The target is a helix-turn-helix domain-containing protein from Moraxella, possibly a single domain of it, and the binder is a nanobody. All structures and binding outcomes here are computed; none has been measured.

Target sequence: MVFNAIMRIIMQAMQILRKLKAEYGINPTQVAKRTGITQSTVQRIYTGQTKDCRSSNYHKIKDLYEQTKTPSGN

Starting nanobody: EVQLQASGGGLVQAGGSLRLSCAASGRTFSILIMAWFRQAPGKEREFVTAILWRSGITSYTDSVKGRFTISRDNAKNTVYLEMNSLKPEDTAVYYCATRTRDSDIFQDPDKGYNYWGQGTQVTVSS

Predicted starting complex, target first:
Amino acid sequence: MVFNAIMRIIMQAMQILRKLKAEYGINPTQVAKRTGITQSTVQRIYTGQTKDCRSSNYHKIKDLYEQTKTPSGN
Amino acid sequence: EVQLQASGGGLVQAGGSLRLSCAASGRTFSILIMAWFRQAPGKEREFVTAILWRSGITSYTDSVKGRFTISRDNAKNTVYLEMNSLKPEDTAVYYCATRTRDSDIFQDPDKGYNYWGQGTQVTVSS
């Protein structure tokens, strides 16, 4: 299966953002605050309008989701 | 739910062109990606091309680059596959498919197509 790397990263980031909102009520503005990514960048990923997504932004979004699924403190 | 209707297949000589259409209905707001797959007799179904519904970013398998073009008309909830310079190797049943919301976040983005159209036959004679 051949998707280019950019399409793959964008789709994965968009999926994570949708799950954050649907499962935990964490909207793109809250993601931006918690990750340090600009709100406009997170919003463009969320709506599927971005033409690029840096790997560092993807990992910040993914880390937030994993932390939300498995809260730290133990 | 999304229903997909593929059309536009036919018989064409090598070097010719065809335009396939895939019309979506139902909960089309939920569409994230539309793709074309094809399956030749005795072979596994293979990815041909995809388009991200809102951004318009496209991806193509190597064997069709420069010959096939995917496009969308969001007002009509339709994607098109313009196939030029057709070769006998392009002979297959062509399927459109969509990935909508709600998939496992660790799933490969080139998988998880959850609605499929009926195929349309493309036959390229030499």

Numbering runs sequentially along each chain, without an antibody scheme, and mutations are always in the nanobody. At the start, its CDR1 residues L32 and I33 rest on the target's helical M14 and M11, and framework F47 meets target M1 and F3. CDR2 reaches target N4, M7 and the T47–K51 stretch. CDR3 runs along the helix, where its D108 forms a salt bridge with target R8.

Q: In CDR2, S59 hydrogen-bonds to the target's N4 backbone and leans on M7. In CDR3, F106 has no steady contact. Does predicted binding survive S59G with F106V intact?

A: Yes, about intact, and the starting design remains the current lead. G59 only grazes target N4 and M7, and V106 brushes Q15. The serine's hydrogen bond seems dispensable here, though the two mutations could offset each other.

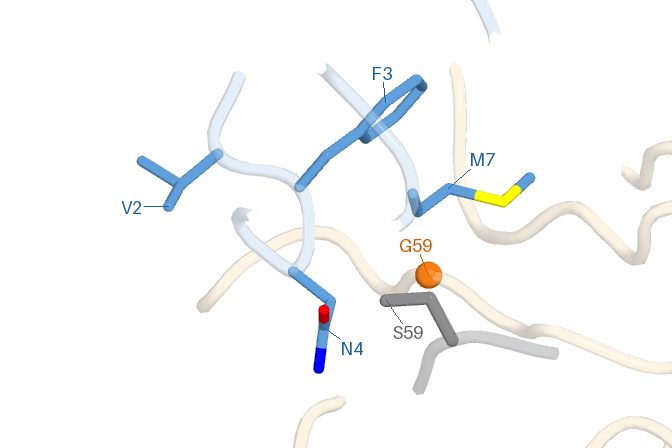
S59G beside target V2, F3, N4 and M7, with the old side chain gray, the new one orange and the target's residues blue. Throughout, dashed lines are the polar contacts of just the one model drawn; the discussion ignores those that don't recur across predictions.

Q: Does S59N alone, replacing that same serine by target N4 and M7, cost us anything in predicted binding?

A: Yes, binding drops, and the variant cannot be placed reliably. The larger amide may not fit this arrangement of the interface.

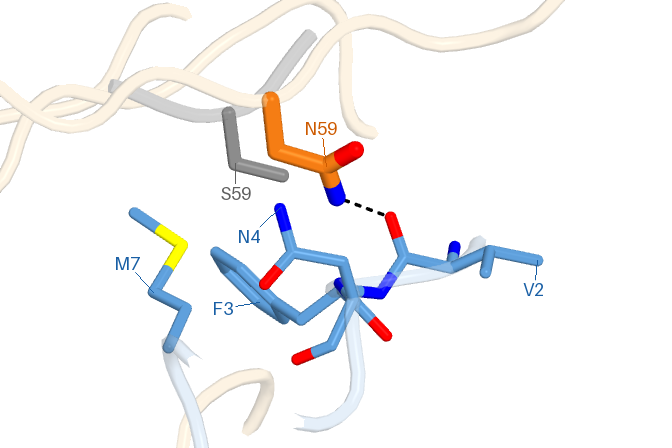
S59N with target V2, F3, N4 and M7.

Q: P109 in CDR3 lies against target F3 and M11. True or false: relative to the current lead, P109Q would favor binding in the model.

A: False; it would disfavor binding. No trustworthy pose emerges. A long, polar glutamine may be awkward beside these hydrophobic residues.

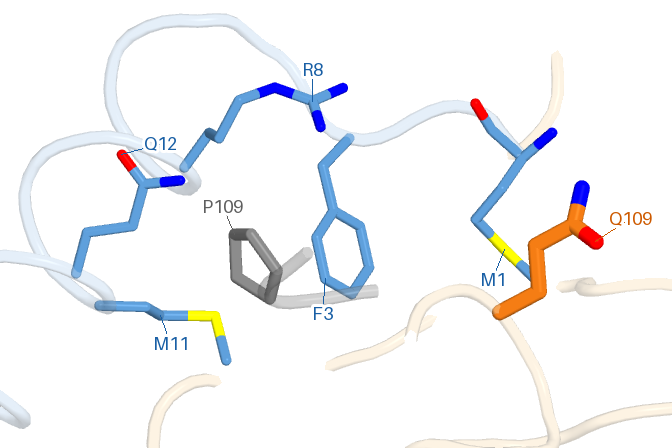
P109Q, laid onto the earlier design's pose, with target M1, F3, R8, M11 and Q12.

Q: I105 in CDR3 nestles among target Q15, I16, K19 and Y65. Does I105Y sacrifice predicted binding strength?

A: Yes, strength is sacrificed. The docking becomes uncertain, so it is only a guess that the ring is too bulky for the site.

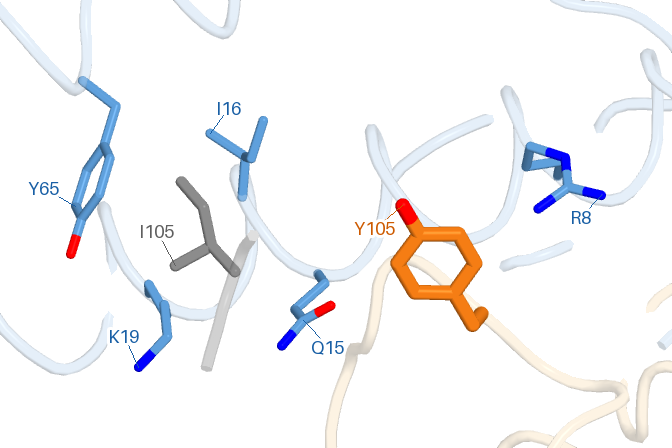
I105Y, laid onto the earlier design's pose, with target R8, Q15, I16, K19 and Y65.

Q: L52 in CDR2 contacts target M7 and M11, while R99 in CDR3 just skims M11 and Q15. Determine whether the L52M, R99I variant retains, exceeds or falls short of the current lead's predicted binding.

A: It exceeds it and becomes the current lead. M52 keeps both methionines and adds target I10, while I99 meets target F3. Binder L32 and I105 gain target M11 and F106 gains I16, though F47 loses F3 and I105 loses K19. A flexible methionine and the removal of a charge could both suit this oily surface, so neither gets sole credit.

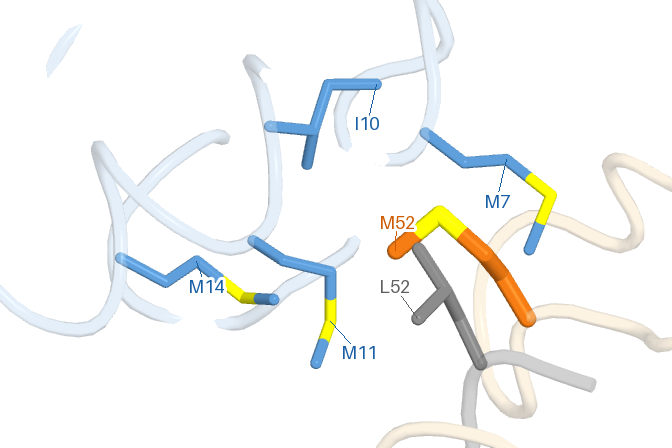
L52M with target M7, I10, M11 and M14.

Q: S55 in CDR2 now sits against Q49 in the target's loop. Does predicted binding survive S55I intact?

A: No, it weakens, although I55 touches target Q49, T50 and K51. A bulky hydrophobic group probably suits this polar loop poorly.

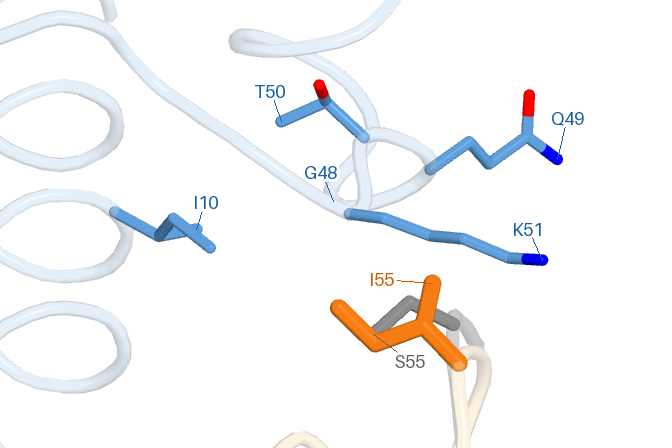
S55I with target I10, G48, Q49, T50 and K51.

Q: I105 now rests on target M11 and Q15. Does I105S cost us anything in predicted binding?

A: Yes, binding falls. The pose shifts, leaving S105 in faint contact with target M11. Binder L32 loses M11 and I33 loses F3. Binder D62 gains target M1, D102 forms a salt bridge with target R18, and R101 moves away from that like charge. These gains apparently cannot repay the lost hydrophobic contact.

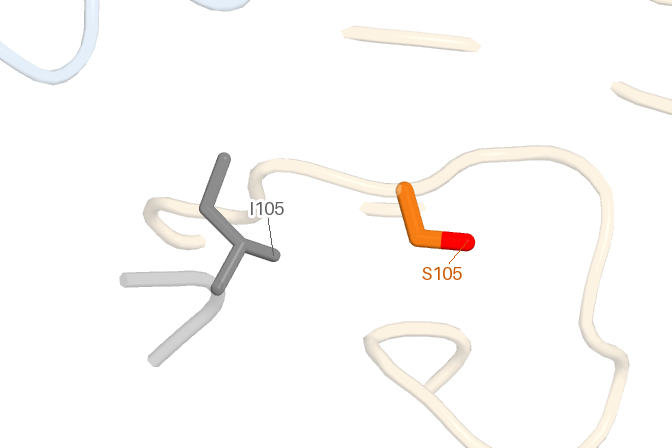
I105S, with the old binder laid onto the new pose and no target residue close enough to draw.

Q: Y113 in CDR3 touches target F3. True or false: the model would favor Y113F over the current lead.

A: True, and it is carried forward. F113 contacts both target V2 and F3, and a ring without a hydroxyl plausibly suits these nonpolar neighbors. The gain comes even though binder L32 loses target M11 and R54 loses its hydrogen bond to the target's T47 backbone.

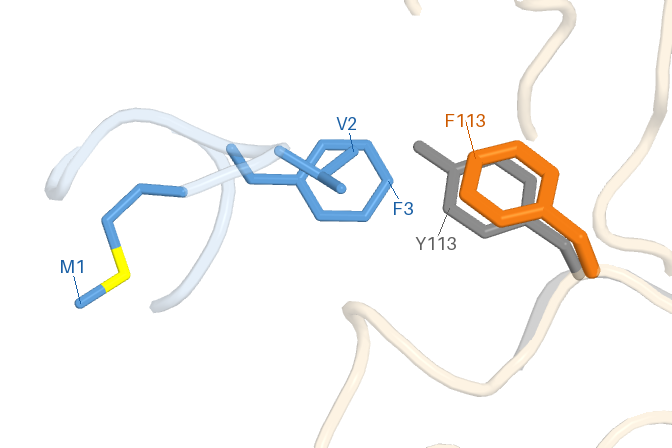
Y113F with target M1, V2 and F3.

Q: P109 now lies against target F3, M11 and Q12. Does P109S sacrifice predicted binding strength?

A: No, strength improves, giving a new current lead. S109 itself hardly reaches target V2, and binder I105 leaves M11 and Q15. However, framework F37 gains target V2, binder R54 and R101 hydrogen-bond to the target's T47 backbone, and R101 no longer crowds the positive target R18. A small residue may let CDR3 resettle in a way that glutamine, tried in an earlier design, did not.

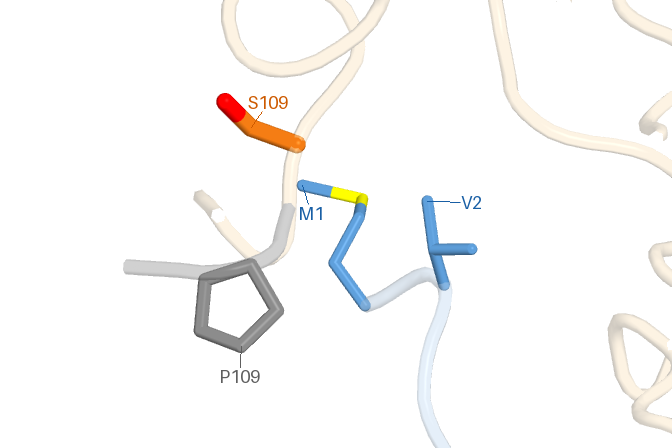
P109S, with the old binder laid onto the new pose, beside target M1 and V2.

Q: S55 now borders target K51. Determine whether the S55F variant matches, exceeds or falls short of the current lead's computed binding.

A: It falls short. F55 spreads over target Q49, T50 and K51, while binder R54 loses its bond to T47. As with isoleucine, the extra bulk seems unwelcome.

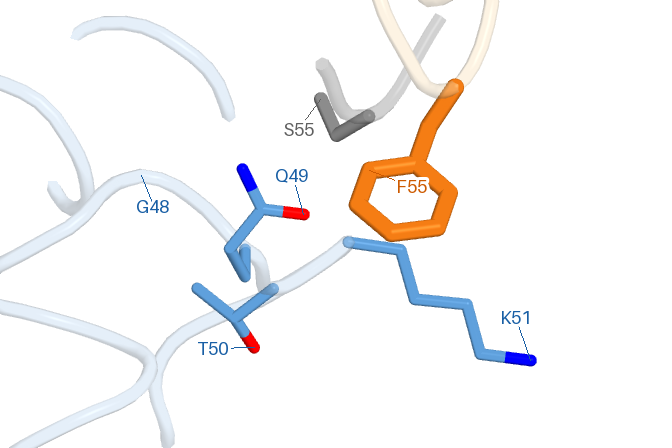
S55F with target G48, Q49, T50 and K51.

Q: A50 in CDR2 lightly touches target V2 and M7. R101 in CDR3 bonds through its backbone to target R18 and also hydrogen-bonds to the T47 backbone. Does predicted binding survive A50N with R101N intact?

A: No, it weakens. N50 bonds to the target's V2 backbone and contacts M7. N101 keeps target R18 but loses T47, and binder F106 loses R18. Either the shorter reach at 101 or a polar group beside M7 could be responsible.

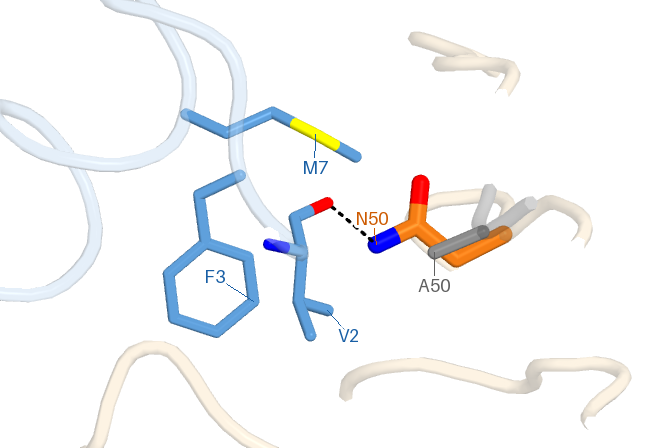
A50N with target V2, F3 and M7.

Q: R54 in CDR2 hydrogen-bonds to the target's T47 backbone and lies along Q49. Is R54V expected to cost us any binding?

A: Yes. V54 still meets target Q49, but its side chain cannot hydrogen-bond, which probably accounts for the decline.

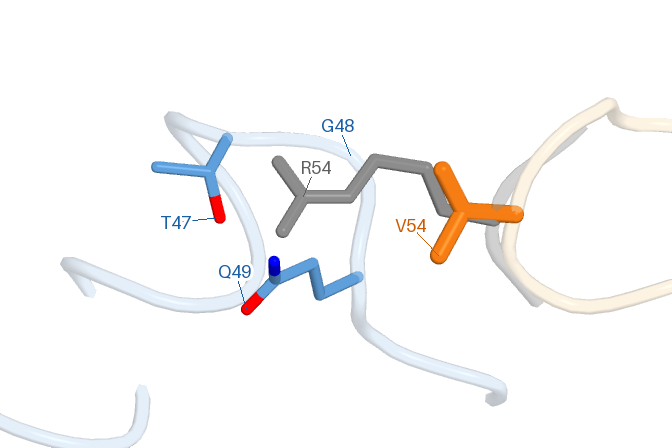
R54V with target T47, G48 and Q49.

Q: I57 in CDR2 contacts target M7 and K51. True or false: I57M would favor predicted binding over the current lead.

A: False; it would disfavor it. M57 adds target I6 and I10, but binder R54 loses its T47 bond and F106 loses target M14. The longer side chain may nudge other contacts out of place.

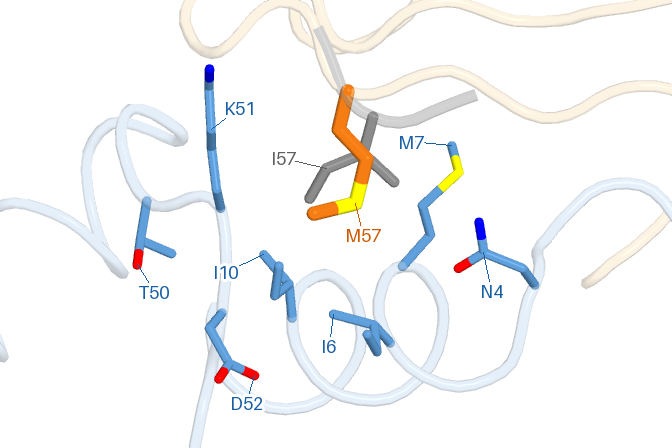
I57M with target N4, I6, M7, I10, T50, K51 and D52.

Q: S59 now hydrogen-bonds to the target's V2 backbone and rests on N4. Does S59N sacrifice predicted binding strength in this setting?

A: No, strength improves, and this becomes the current lead. N59 keeps both contacts, and binder R101 gains a hydrogen bond to the target's Y46 backbone. The same mutation hurt the starting design. Position 59 has since changed partners, which may now leave room for the amide.

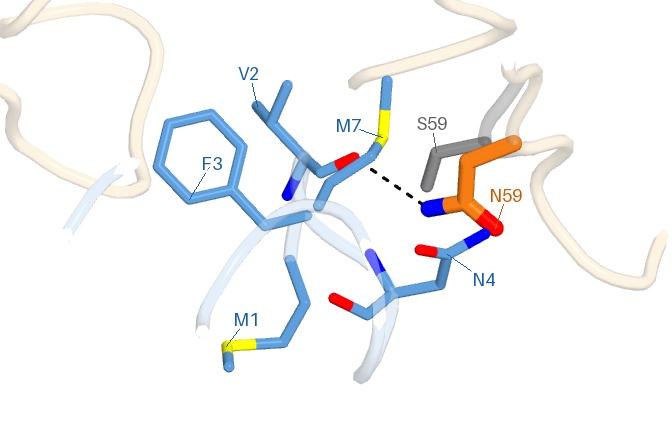
S59N with target M1, V2, F3, N4 and M7.

Q: S55 still borders target K51. Determine whether the S55K variant retains, exceeds or falls short of the current lead's modelled binding.

A: It falls far short, with no dependable pose. A long, positively charged side chain may be repelled by target K51.

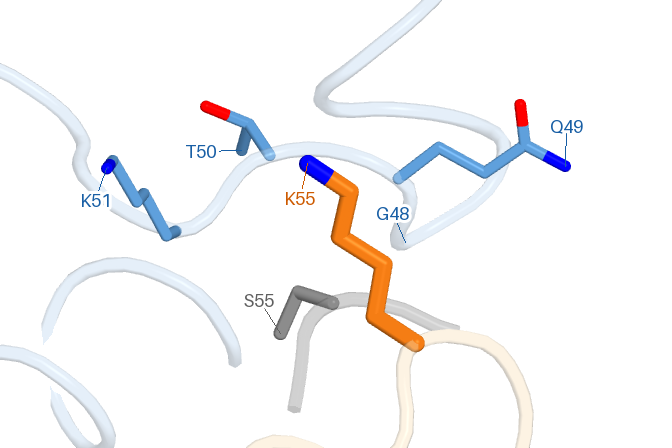
S55K with target G48, Q49, T50 and K51.

Q: Does predicted binding survive S55T, replacing that serine beside target K51, intact?

A: Yes, about intact, so the current lead keeps its serine. T55 touches target Q49, T50 and K51, and binder F106 gains a backbone hydrogen bond to target Q15. Threonine meets the same residues as isoleucine and phenylalanine did, suggesting that staying small and polar matters more than adding contact.

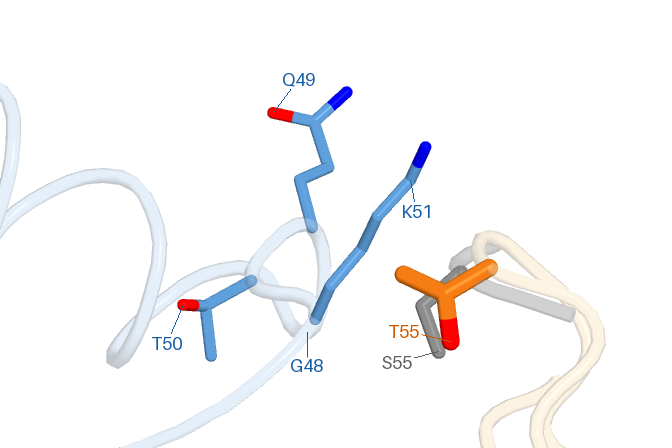
S55T with target G48, Q49, T50 and K51.

The best design carries L52M, S59N, R99I, P109S and Y113F. It is predicted to bind far better than the start, with a confidently modelled interface.

Final nanobody: EVQLQASGGGLVQAGGSLRLSCAASGRTFSILIMAWFRQAPGKEREFVTAIMWRSGITNYTDSVKGRFTISRDNAKNTVYLEMNSLKPEDTAVYYCATITRDSDIFQDSDKGFNYWGQGTQVTVSS

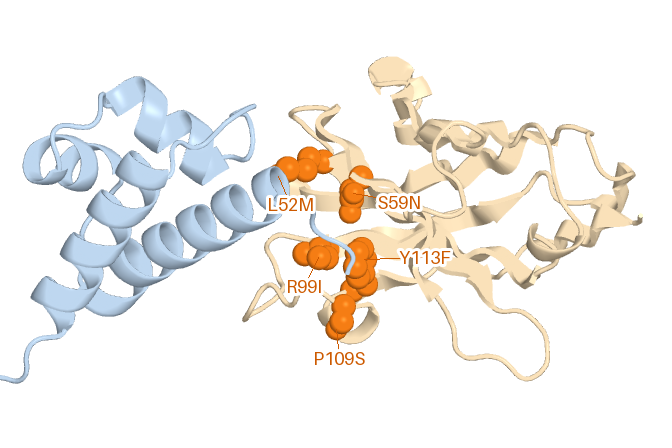
The whole final complex, with the target pale blue, the binder pale orange and the side chains that differ from the start as orange spheres.

The predictions favor hydrophobic cover for the target's N-terminus and adjoining helix. Binder F37, F47 and F113 gather around target V2, and I33 and I99 meet F3. Binder M52 and I57 cover target I6, M7 and I10, while L32, I33 and F106 cover M11 and M14.

Polar groups are favored where they can find partners: binder N59 at the target's V2 backbone, D108 at R8 and the V2–F3 backbone, and long arginines at 54 and 101 reaching the backbone of T47 and Y46. Serine at 109 appears to help indirectly, and position 55 prefers a small, neutral, polar side chain.

The predictions argue against bulk or positive charge at 55, valine at 54, methionine at 57, glutamine at 109, and tyrosine or serine in place of I105. These preferences can depend on the rest of the interface, as asparagine at 59 shows.